# Mutating a nanobody against a fructose-specific phosphotransferase IIA component

Target sequence: MYEIVIASHGPMAEGMKKSVGMFSDKTDHIHTICLDEQGIDAFEKSVAALIQVIRNEHTLVLCDIGFATPFNVFARHMEDFNKDIEIIAGVNLPALLEAVILQEQATVAQVADNLKHTIQAVSLREQLAANGRSDDE

Starting nanobody (VHH): EVQLVESGGGLVQAGESLRLSCAASGSLFNVLMEGWYRQPPGKQREGVAAITFDGTITYAESVKGRFAISKANAKNTVYLQMNSLRPEDTAVYYCKVLVQKKEYWGQGTQVTVSS

Here is the predicted structure of the unmutated complex.
């Protein structure tokens, strides 16, 4: 069992929590933190406050952009967590959905490893080309 | 209404194999996850293996390398191949199917592994 944090530039994190709510009612363990026009200092204060609430739980942090401010702030605060923390960037709705689905069944480390594959884009043209090549061979 | 029926459990010796099957009666749409769980004697139910909607497979560390989950979509059936069974694998095994906002569970099948 782990807590999920979605951290983004602007309101993307809030929108993602709402969107995953279309698939699952189990959203009580999803936290959102958005970097807005109040700036980095306000964002970092919000992160510190959230950590005080969840630091005794295993935590999966899902960020929008790797090595940008939301990601880097959580990375700098990793040692403030008393249990396992994983930080993954490039979040999309499939990644969040998988994290929610596996929340009671998998460790945070297992889910973090899986998300590397779930975040991948899907191209219809490439899918059709792979199937068509089978016919030519 | 969808019903899940497990089969393939039984009594085996340590080191042997079993294959569990979970057949769904009825149509399943928008499947998010298919998985196997087990409840050892006197313990809470725990996850064993799962296939999520994008085909990602997850195993509990205790079974990784020994168990394999698979599915046959044409038969609406999920399998758990259990190799190199140990006495600590003794449990009631359940299948679970998660669809949009709904869970289905089987009734369970007993697996007993003797020394």
């Amino acid at each position: 069992m782990y807590e999920i944090v979605i951290a983004s530039h602007g309101p993307m994190a809030e929108g993602m929590k709402k969107s995953v709510g279309m698939f699952s009612d189990k959203t009580d363990h999803i936290h959102t933190i958005c970097l807005d026009e109040q700036g980095i200092d306000a964002f970092e204060k919000s992160v510190a406050a959230l950590i005080q609430v969840i630091r005794n739980e295993h935590t999966l942090v899902l960020c929008d952009i790797g090595f940008a401010t939301p990601f880097n702030v959580f990375a700098r605060h990793m040692e403030d967590f008393n249990k396992d923390i994983e930080i993954i960037a490039g979040v999309n709705l499939p990644a969040l959905l998988e994290a929610v689905i596996l929340q009671e069944q998998a460790t945070v480390a297992q889910v973090a490893d899986n998300l590397k594959h779930t975040i991948q884009a899907v191209s219809l043209r490439e899918q059709l080309a792979a199937n068509g090549r089978s016919d030519d061979e | 209404e969808v019903q899940l029926v497990e089969s393939g459990g039984g009594l085996v010796q340590a080191g042997e194999s079993l294959r569990l099957s979970c057949a769904a009666s009825g149509s399943l749409f928008n499947v998010l996850m298919e998985g196997w769980y087990r409840q050892p004697p006197g313990k809470q139910r725990e996850g064993v293996a799962a296939i999520t909607f994008d085909g990602t497979i997850t195993y509990a560390e205790s079974v990784k390398g020994r168990f394999a989950i698979s599915k046959a979509n044409a038969k609406n059936t999920v399998y758990l191949q259990m190799n190199s069974l140990r006495p600590e694998d003794t449990a009631v095994y359940y299948c679970k199917v998660l669809v949009q906002k709904k869970e289905y569970w089987g009734q369970g099948t007993q697996v007993t592994v003797s020394s």

The target was the fructose-specific phosphotransferase enzyme IIA component from an unclassified Erysipelotrichaceae. The site was mostly helical, with the target's Phe23, Pro94, Leu97, Ile101 and Leu102 providing nonpolar surface beside the acidic Glu98. Its Gln110, Asn114 and Thr118 offered hydrogen bonds, and a loop carried the charged Asp25 and Lys26.

All structures and binding effects here came from computation, and none was measured. Numbering is sequential along each chain and follows no antibody scheme. Every mutation was in the nanobody, and each trial was built on and compared with the best design so far.

## Trial 1: Gln100Pro

Gln100Pro, in CDR3, outperformed the starting design in silico. The glutamine had rested against the target's Phe23 and hydrogen-bonded to the backbone of its Met22. Proline kept only the Phe23 contact, and the nanobody's Lys101 stopped leaning on that ring. Since contacts were lost, the benefit may have come from proline stiffening the loop in a suitable shape. Pro100 was carried forward.

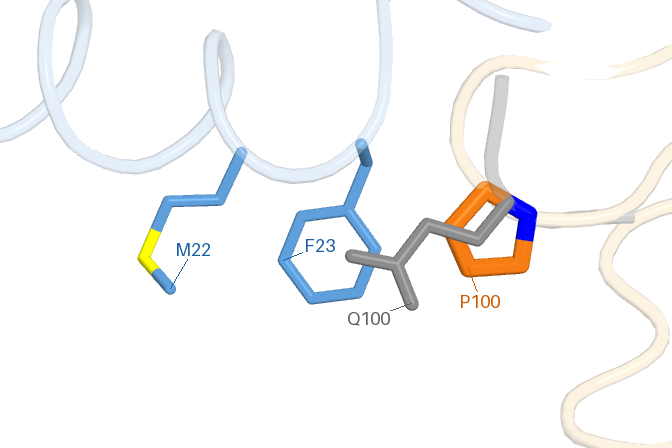
Gln100Pro near the target's Met22 and Phe23, with the old side chain gray, the new one orange and target residues blue. Here and below, any dashes link polar atoms that lie close in one sampled model; the text counts only contacts that most of the models share.

## Trial 2: Val99Ile and Pro100Met

The CDR3 pair Val99Ile and Pro100Met was inferior by the score and was dropped. Val99 had only grazed the target's Phe23, and isoleucine made no consistent contact. Methionine lay against Phe23 as proline had, and the nanobody's Lys101 regained its contact there. Losing proline's rigidity would fit the first trial, but the isoleucine could also have contributed.

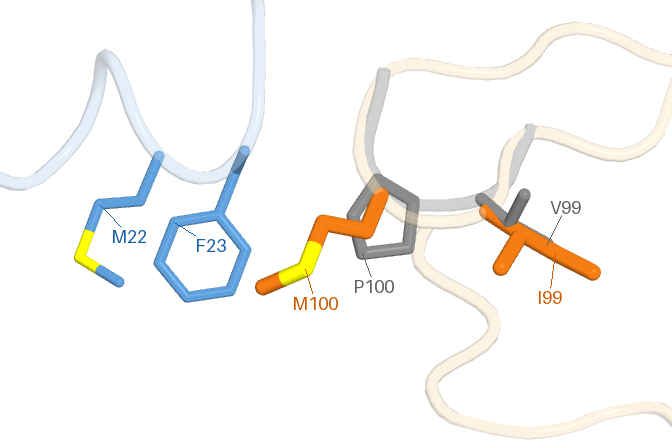
Val99Ile and Pro100Met, with the target's Met22 and Phe23.

## Trial 3: Thr52Asp and Phe53Tyr

With Thr52Asp and Phe53Tyr in CDR2, the design underperformed by a wide margin in silico and was discarded. Thr52 had hydrogen-bonded to the target's Glu98 and touched Leu102, whereas aspartate just put a negative charge near Glu98. Phe53 had nestled among the target's Pro94, Leu97, Glu98 and Ile101, but tyrosine reached only Leu97. The nanobody's Asp54 also lost its hydrogen bond to the target's Thr118. Repulsion between carboxylates plausibly disturbed the loop.

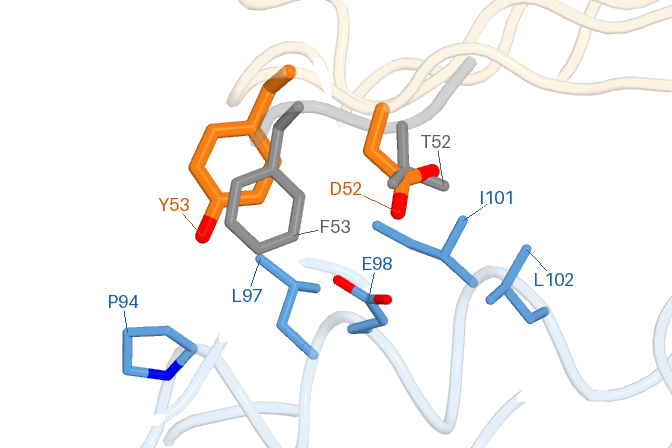
Thr52Asp and Phe53Tyr beside the target's Pro94, Leu97, Glu98, Ile101 and Leu102.

## Trial 4: Phe53Tyr and Thr58Ala

Combining Phe53Tyr with Thr58Ala, both in CDR2, gave an inferior score, and neither was kept. Tyrosine held on to the target's Leu97 and Ile101 but lost Pro94 and Glu98, while alanine touched Leu102 as threonine had. The hydrogen bond to Glu98 shifted from the nanobody's Thr52 to its Thr56, and the bond from Asp54 to the target's Thr118 disappeared. The added hydroxyl may have made the ring harder to seat on this largely nonpolar patch.

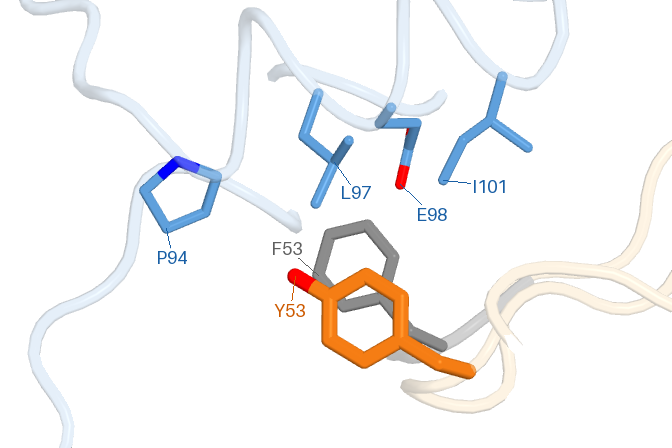
Phe53Tyr among the target's Pro94, Leu97, Glu98 and Ile101.

## Trial 5: Leu32Tyr and Thr58Asn

Leu32Tyr in CDR1, together with Thr58Asn in CDR2, underperformed in silico and was set aside. Leucine had touched the target's Phe23 and Ile101. Tyrosine kept both, added Leu97 and hydrogen-bonded to the Phe23 backbone. Asparagine preserved threonine's contact with the target's Leu102. Elsewhere, the nanobody's Thr52 traded Leu102 for Ile101, and its Asp54 let go of Thr118. The extra contacts did not pay off, and the cost could not be assigned to either mutation.

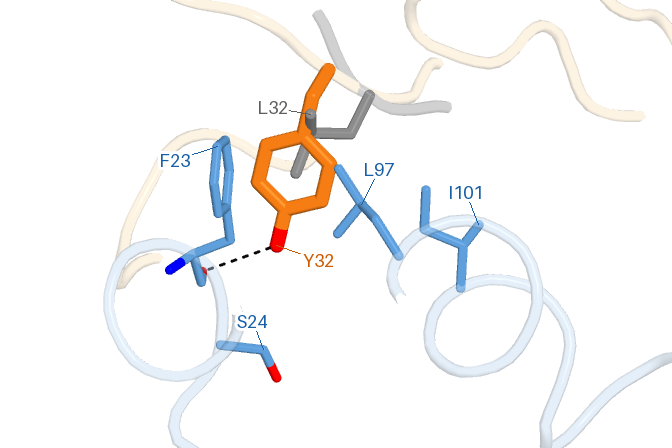
Leu32Tyr with the target's Phe23, Ser24, Leu97 and Ile101.

## Trial 6: Phe53Tyr and Asp54Thr

Phe53Tyr plus Asp54Thr, in CDR2, came out about level by the score, so the best design so far stayed. This time tyrosine touched the target's Pro94, Leu97 and Ile101 and hydrogen-bonded to the Pro94 backbone. Asp54 had bonded to the target's Thr118 while sitting close to the like-charged Glu98. Threonine bonded to Glu98 instead, as did the nanobody's Thr56. Tyrosine thus seemed tolerable here, perhaps because its hydroxyl found a partner.

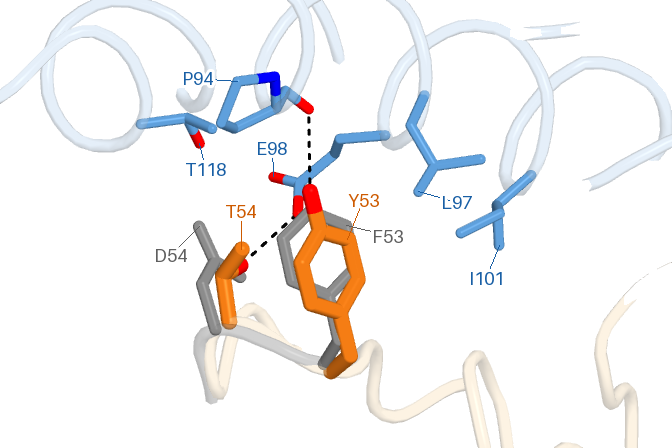
Phe53Tyr and Asp54Thr near the target's Pro94, Leu97, Glu98, Ile101 and Thr118.

## Trial 7: Thr56Asn

The single CDR2 mutation Thr56Asn was superior by the score. Threonine had simply rested against the target's Asn114. Asparagine kept that contact and formed hydrogen bonds to Glu98, Thr118 and the Asn114 backbone. An amide can both donate and accept hydrogen bonds, which probably suited this polar cluster. Although the salt bridge from the nanobody's Glu103 to the target's Lys26 was lost, this became the best design so far.

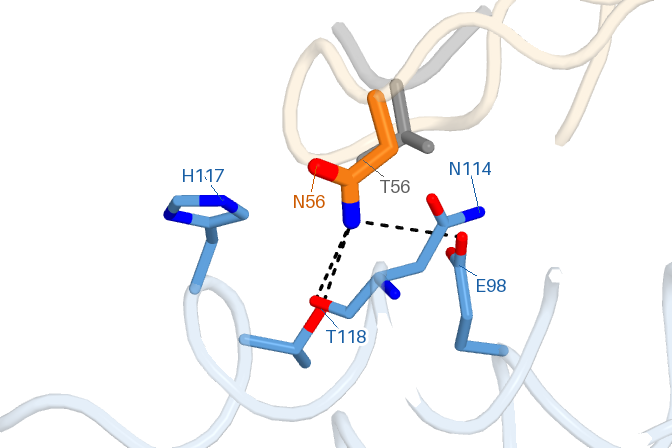
Thr56Asn with the target's Glu98, Asn114, His117 and Thr118.

## Trial 8: Leu32Phe and Ala50Thr

Leu32Phe in CDR1 and Ala50Thr in CDR2 together underperformed in silico and were not retained. Phenylalanine kept leucine's contacts with the target's Phe23 and Leu97 and added Ile101. Position 50 only brushed the target's Leu102 and Gln105, with either side chain. The contacts did not explain the decline, though once again a design with an aromatic ring at 32 touched more without gaining.

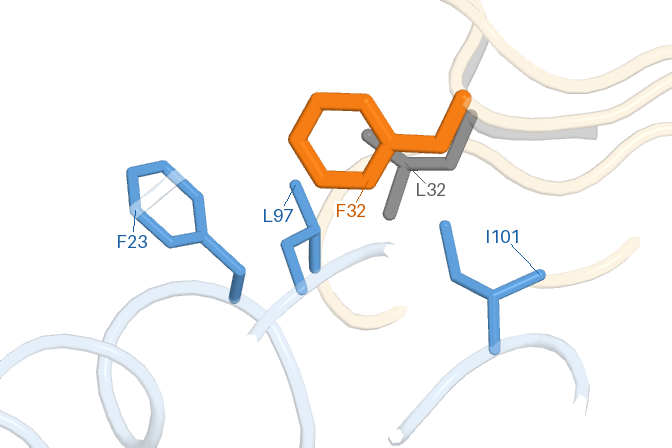
Leu32Phe next to the target's Phe23, Leu97 and Ile101.

## Trial 9: Asp54Thr

On its own, Asp54Thr in CDR2 left the score essentially unchanged and was not adopted. It replaced the charge near the target's Glu98 with a hydrogen bond to that residue, and it still touched Thr118 but no longer bonded to it. The nanobody's Leu32 gained contact with the target's Ile101, while its Thr58 lost a hydrogen bond to Asn114. These gains and losses may have cancelled.

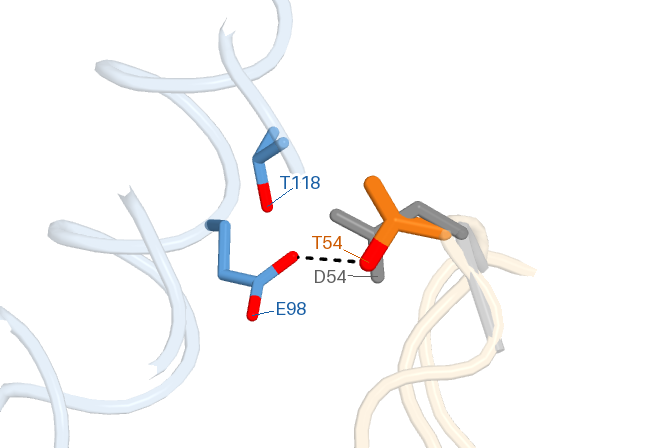
Asp54Thr with the target's Glu98 and Thr118.

## Trial 10: Leu32Val

Leu32Val, in CDR1, was far inferior by the score and was rejected. Leucine had reached the target's Phe23 and Leu97, but the shorter valine touched only Ile101. The nanobody's Lys101 also lost its close packing with the target's Asp25, and its Lys96 ended up near the like-charged Lys26. Valine, which branches right next to the backbone, probably lacked the reach to cover this hydrophobic patch.

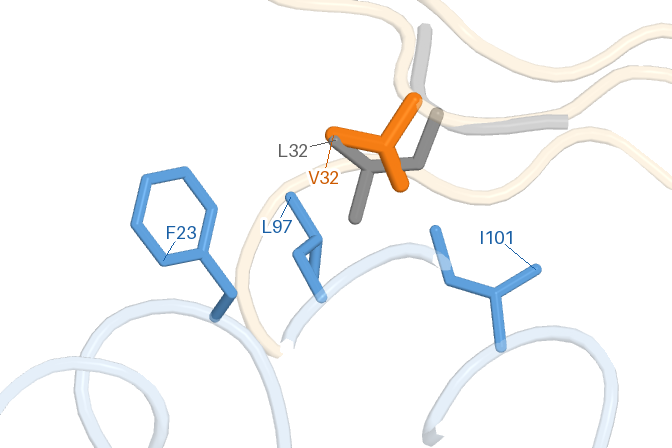
Leu32Val near the target's Phe23, Leu97 and Ile101.

## Trial 11: Thr58Asn and Leu98Phe

The design carrying Thr58Asn in CDR2 and Leu98Phe in CDR3 underperformed in silico, so both were dropped. Asparagine kept threonine's hydrogen bond to the target's Asn114 but touched Leu102 in place of Gln110. Phenylalanine, like leucine, contacted only the target's Ile101, so its bulk bought no new partner. The nanobody's Glu103 recovered its salt bridge to Lys26, and the contacts offered no clear cause for the loss.

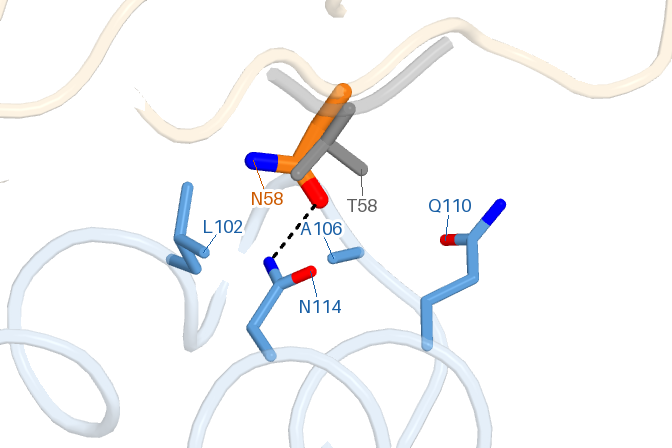
Thr58Asn with the target's Leu102, Ala106, Gln110 and Asn114.

## Trial 12: Thr52Ala and Asp54Thr

Thr52Ala with Asp54Thr, both in CDR2, roughly tied the best design so far in silico and did not replace it. Alanine still touched the target's Glu98 but gave up threonine's hydrogen bond to it and the Leu102 contact. Thr54 again bonded to Glu98, and the nanobody's Thr58 again lost its bond to Asn114. Because Asp54Thr alone had also been neutral, the hydroxyl at 52 appeared dispensable in this setting.

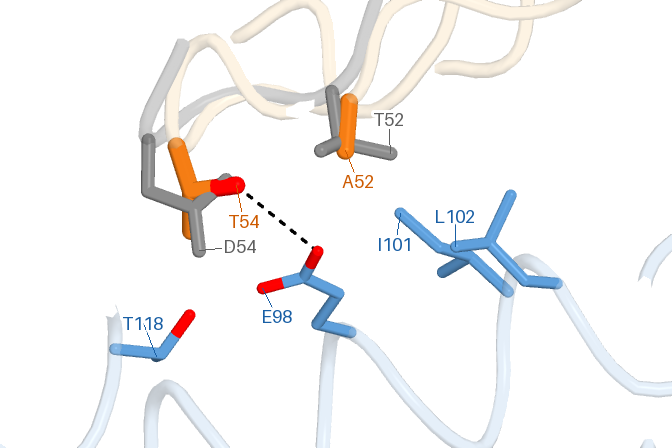
Thr52Ala and Asp54Thr beside the target's Glu98, Ile101, Leu102 and Thr118.

## Trial 13: Lys101Ser

Lys101Ser, in CDR3, proved inferior by the score, and lysine stayed. It had formed a salt bridge with the target's Asp25, hydrogen-bonded to the Gly21 backbone and lain against Met22 and Asp25. Serine kept only the backbone-to-backbone hydrogen bond with the target's Phe23. Both the length and the positive charge of lysine likely mattered at this edge of the site.

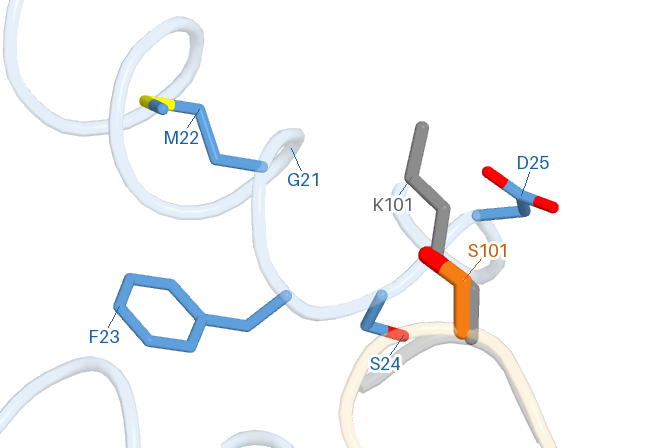
Lys101Ser along the target's Gly21, Met22, Phe23, Ser24 and Asp25.

## Trial 14: Tyr59Trp

In silico, the CDR2 mutation Tyr59Trp underperformed, and it was discarded. Either residue bonded to the target's Gln110 through its own backbone, so the larger ring added nothing directly. The nanobody's Met33 lost the target's Ile101 and its Thr58 lost the bond to Asn114, while Thr52 and Thr58 picked up Ile101 and Leu102, respectively. The penalty may have been indirect, arising from shifts in neighboring residues.

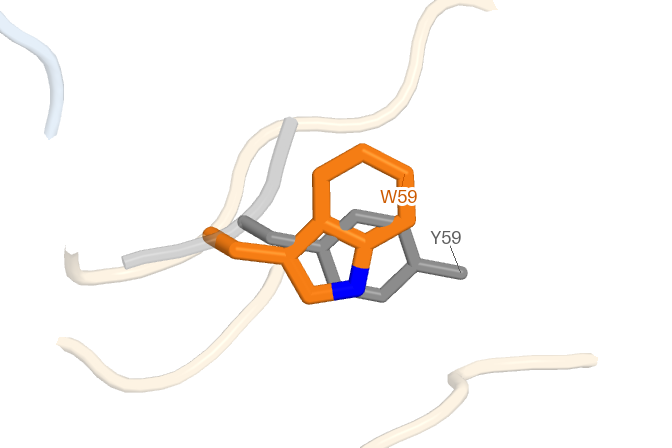
Tyr59Trp, with no target residue near enough to be drawn.

## Trial 15: Thr58Lys

Thr58Lys, in CDR2, underperformed heavily in silico and was not kept. Threonine had touched the target's Gln110 and bonded to Asn114. Lysine also bonded to Asn114, lay against it and Leu102, and added a hydrogen bond to the Gln110 backbone. However, it formed no salt bridge, the nanobody's Thr52 lost its hold on Glu98, and framework Tyr37 stopped resting against the target's Gln105. Partly burying an unpaired charge may have outweighed the new contacts.

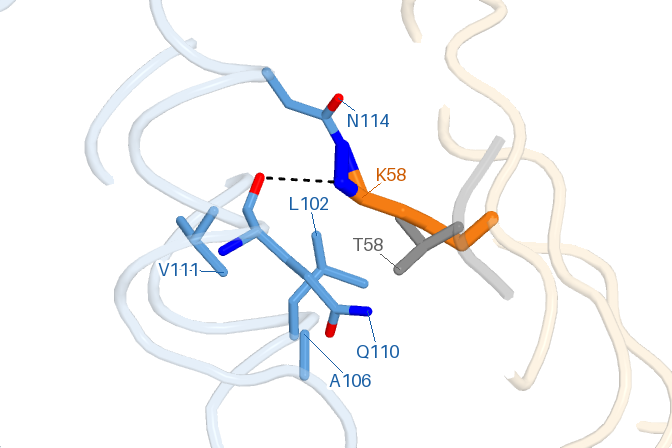
Thr58Lys among the target's Leu102, Ala106, Gln110, Val111 and Asn114.

## Trial 16: Thr52Ala and Thr58Tyr

Thr52Ala and Thr58Tyr, in CDR2, together outperformed the best design so far in silico, and both were carried forward. Where threonine had met only the target's Gln110 and Asn114, tyrosine spread across Glu98, Leu102, Ala106, Gln110, Val111 and Asn114, hydrogen-bonding to Glu98 and Asn114. Alanine at 52 kept only a contact with Glu98. The nanobody's Met33 gained the target's Leu102, and its Asn56 settled against Glu98.

The neutral ring probably filled space between helices, with its hydroxyl taking over the Glu98 bond from Thr52. Tyr58 was never tested alone, so the smaller residue at 52 may have been needed to make room.

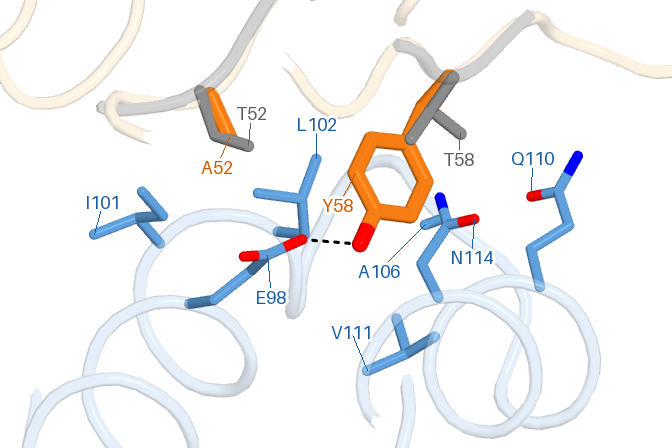
Thr52Ala and Thr58Tyr with the target's Glu98, Ile101, Leu102, Ala106, Gln110, Val111 and Asn114.

## Trial 17: Ala50Thr and Asn56Ser

The CDR2 combination of Ala50Thr and Asn56Ser scored as inferior and was dropped. Serine kept the hydrogen bond to the target's Glu98 but lost asparagine's links to Asn114 and Thr118. Position 50 remained marginal, now skimming only the target's Leu102, and the nanobody's Met33 lost that residue. Serine was probably too short to span the polar cluster, although Ala50Thr may have shared the blame.

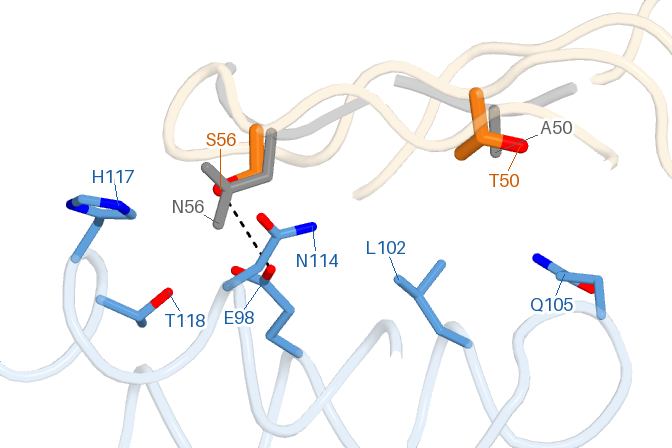
Ala50Thr and Asn56Ser near the target's Glu98, Leu102, Gln105, Asn114, His117 and Thr118.

## Trial 18: Met33Leu and Asp54Thr

Met33Leu in CDR1 with Asp54Thr in CDR2 was superior by the score, and both were kept. Methionine had touched only the target's Leu102, whereas leucine met Ile101 as well. Threonine removed the like charge near Glu98 and bonded to it, touching Thr118 without aspartate's hydrogen bond. The nanobody's Ile57 gained a backbone hydrogen bond to the target's Asn114, while its Leu32 lost Leu97. Asp54Thr had been neutral earlier, which hinted at a benefit from leucine, but the background had changed and neither mutation was isolated in it.

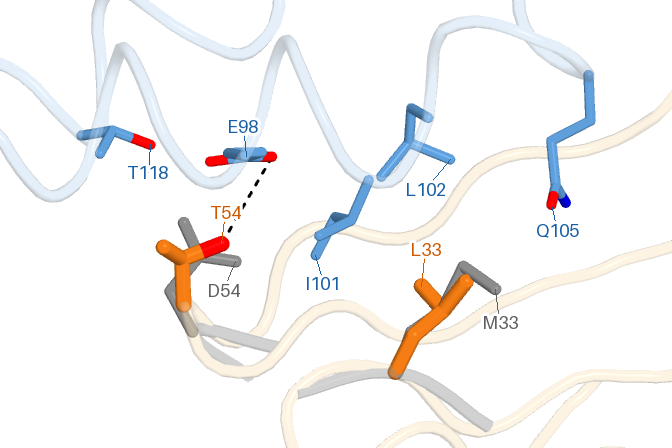
Met33Leu and Asp54Thr with the target's Glu98, Ile101, Leu102, Gln105 and Thr118.

## The final design

The overall best carried Met33Leu, Thr52Ala, Asp54Thr, Thr56Asn, Thr58Tyr and Gln100Pro. It was far superior to the starting nanobody by the score, and its interface was predicted with confidence.

Final sequence: EVQLVESGGGLVQAGESLRLSCAASGSLFNVLLEGWYRQPPGKQREGVAAIAFTGNIYYAESVKGRFAISKANAKNTVYLQMNSLRPEDTAVYYCKVLVPKKEYWGQGTQVTVSS

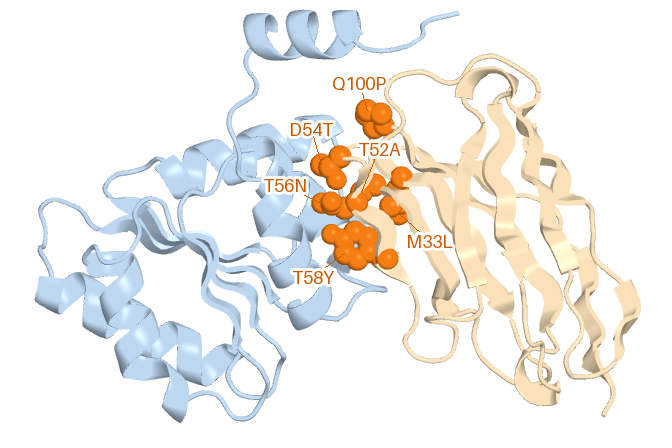
The whole final complex, with the target pale blue, the nanobody pale orange and the side chains that differ from the start as orange spheres.

## What this target wants from a binder

The predictions favored hydrophobic cover for the target's Phe23, Pro94, Leu97, Ile101 and Leu102, supplied by the nanobody's leucines at 32, 33 and 98 and phenylalanine at 53. Around the target's Glu98, Asn114 and Thr118, they favored neutral hydrogen-bonding side chains: asparagine at 56 and tyrosine at 58, the latter alongside a small alanine at 52. Threonine at 54 fitted this pattern but gave no gain alone.

In CDR3, the models preferred proline at 100 against the target's Phe23 and lysine at 101 reaching Asp25. The final interface also included the nanobody's Tyr37 bonding to Gln105, its Glu103 pairing with Lys26, and its backbone at 57 and 59 bonding to Asn114 and Gln110.

The predictions argued against valine at 32, serine at 101, lysine at 58 and tryptophan at 59. Evidence from paired mutations also cautioned against aspartate at 52 beside the target's Glu98, aromatic rings at 32 or 98, threonine at 50 and serine at 56. Extra contacts alone were a poor guide to predicted binding, and the favored side chains matched the shape and charge of their patch.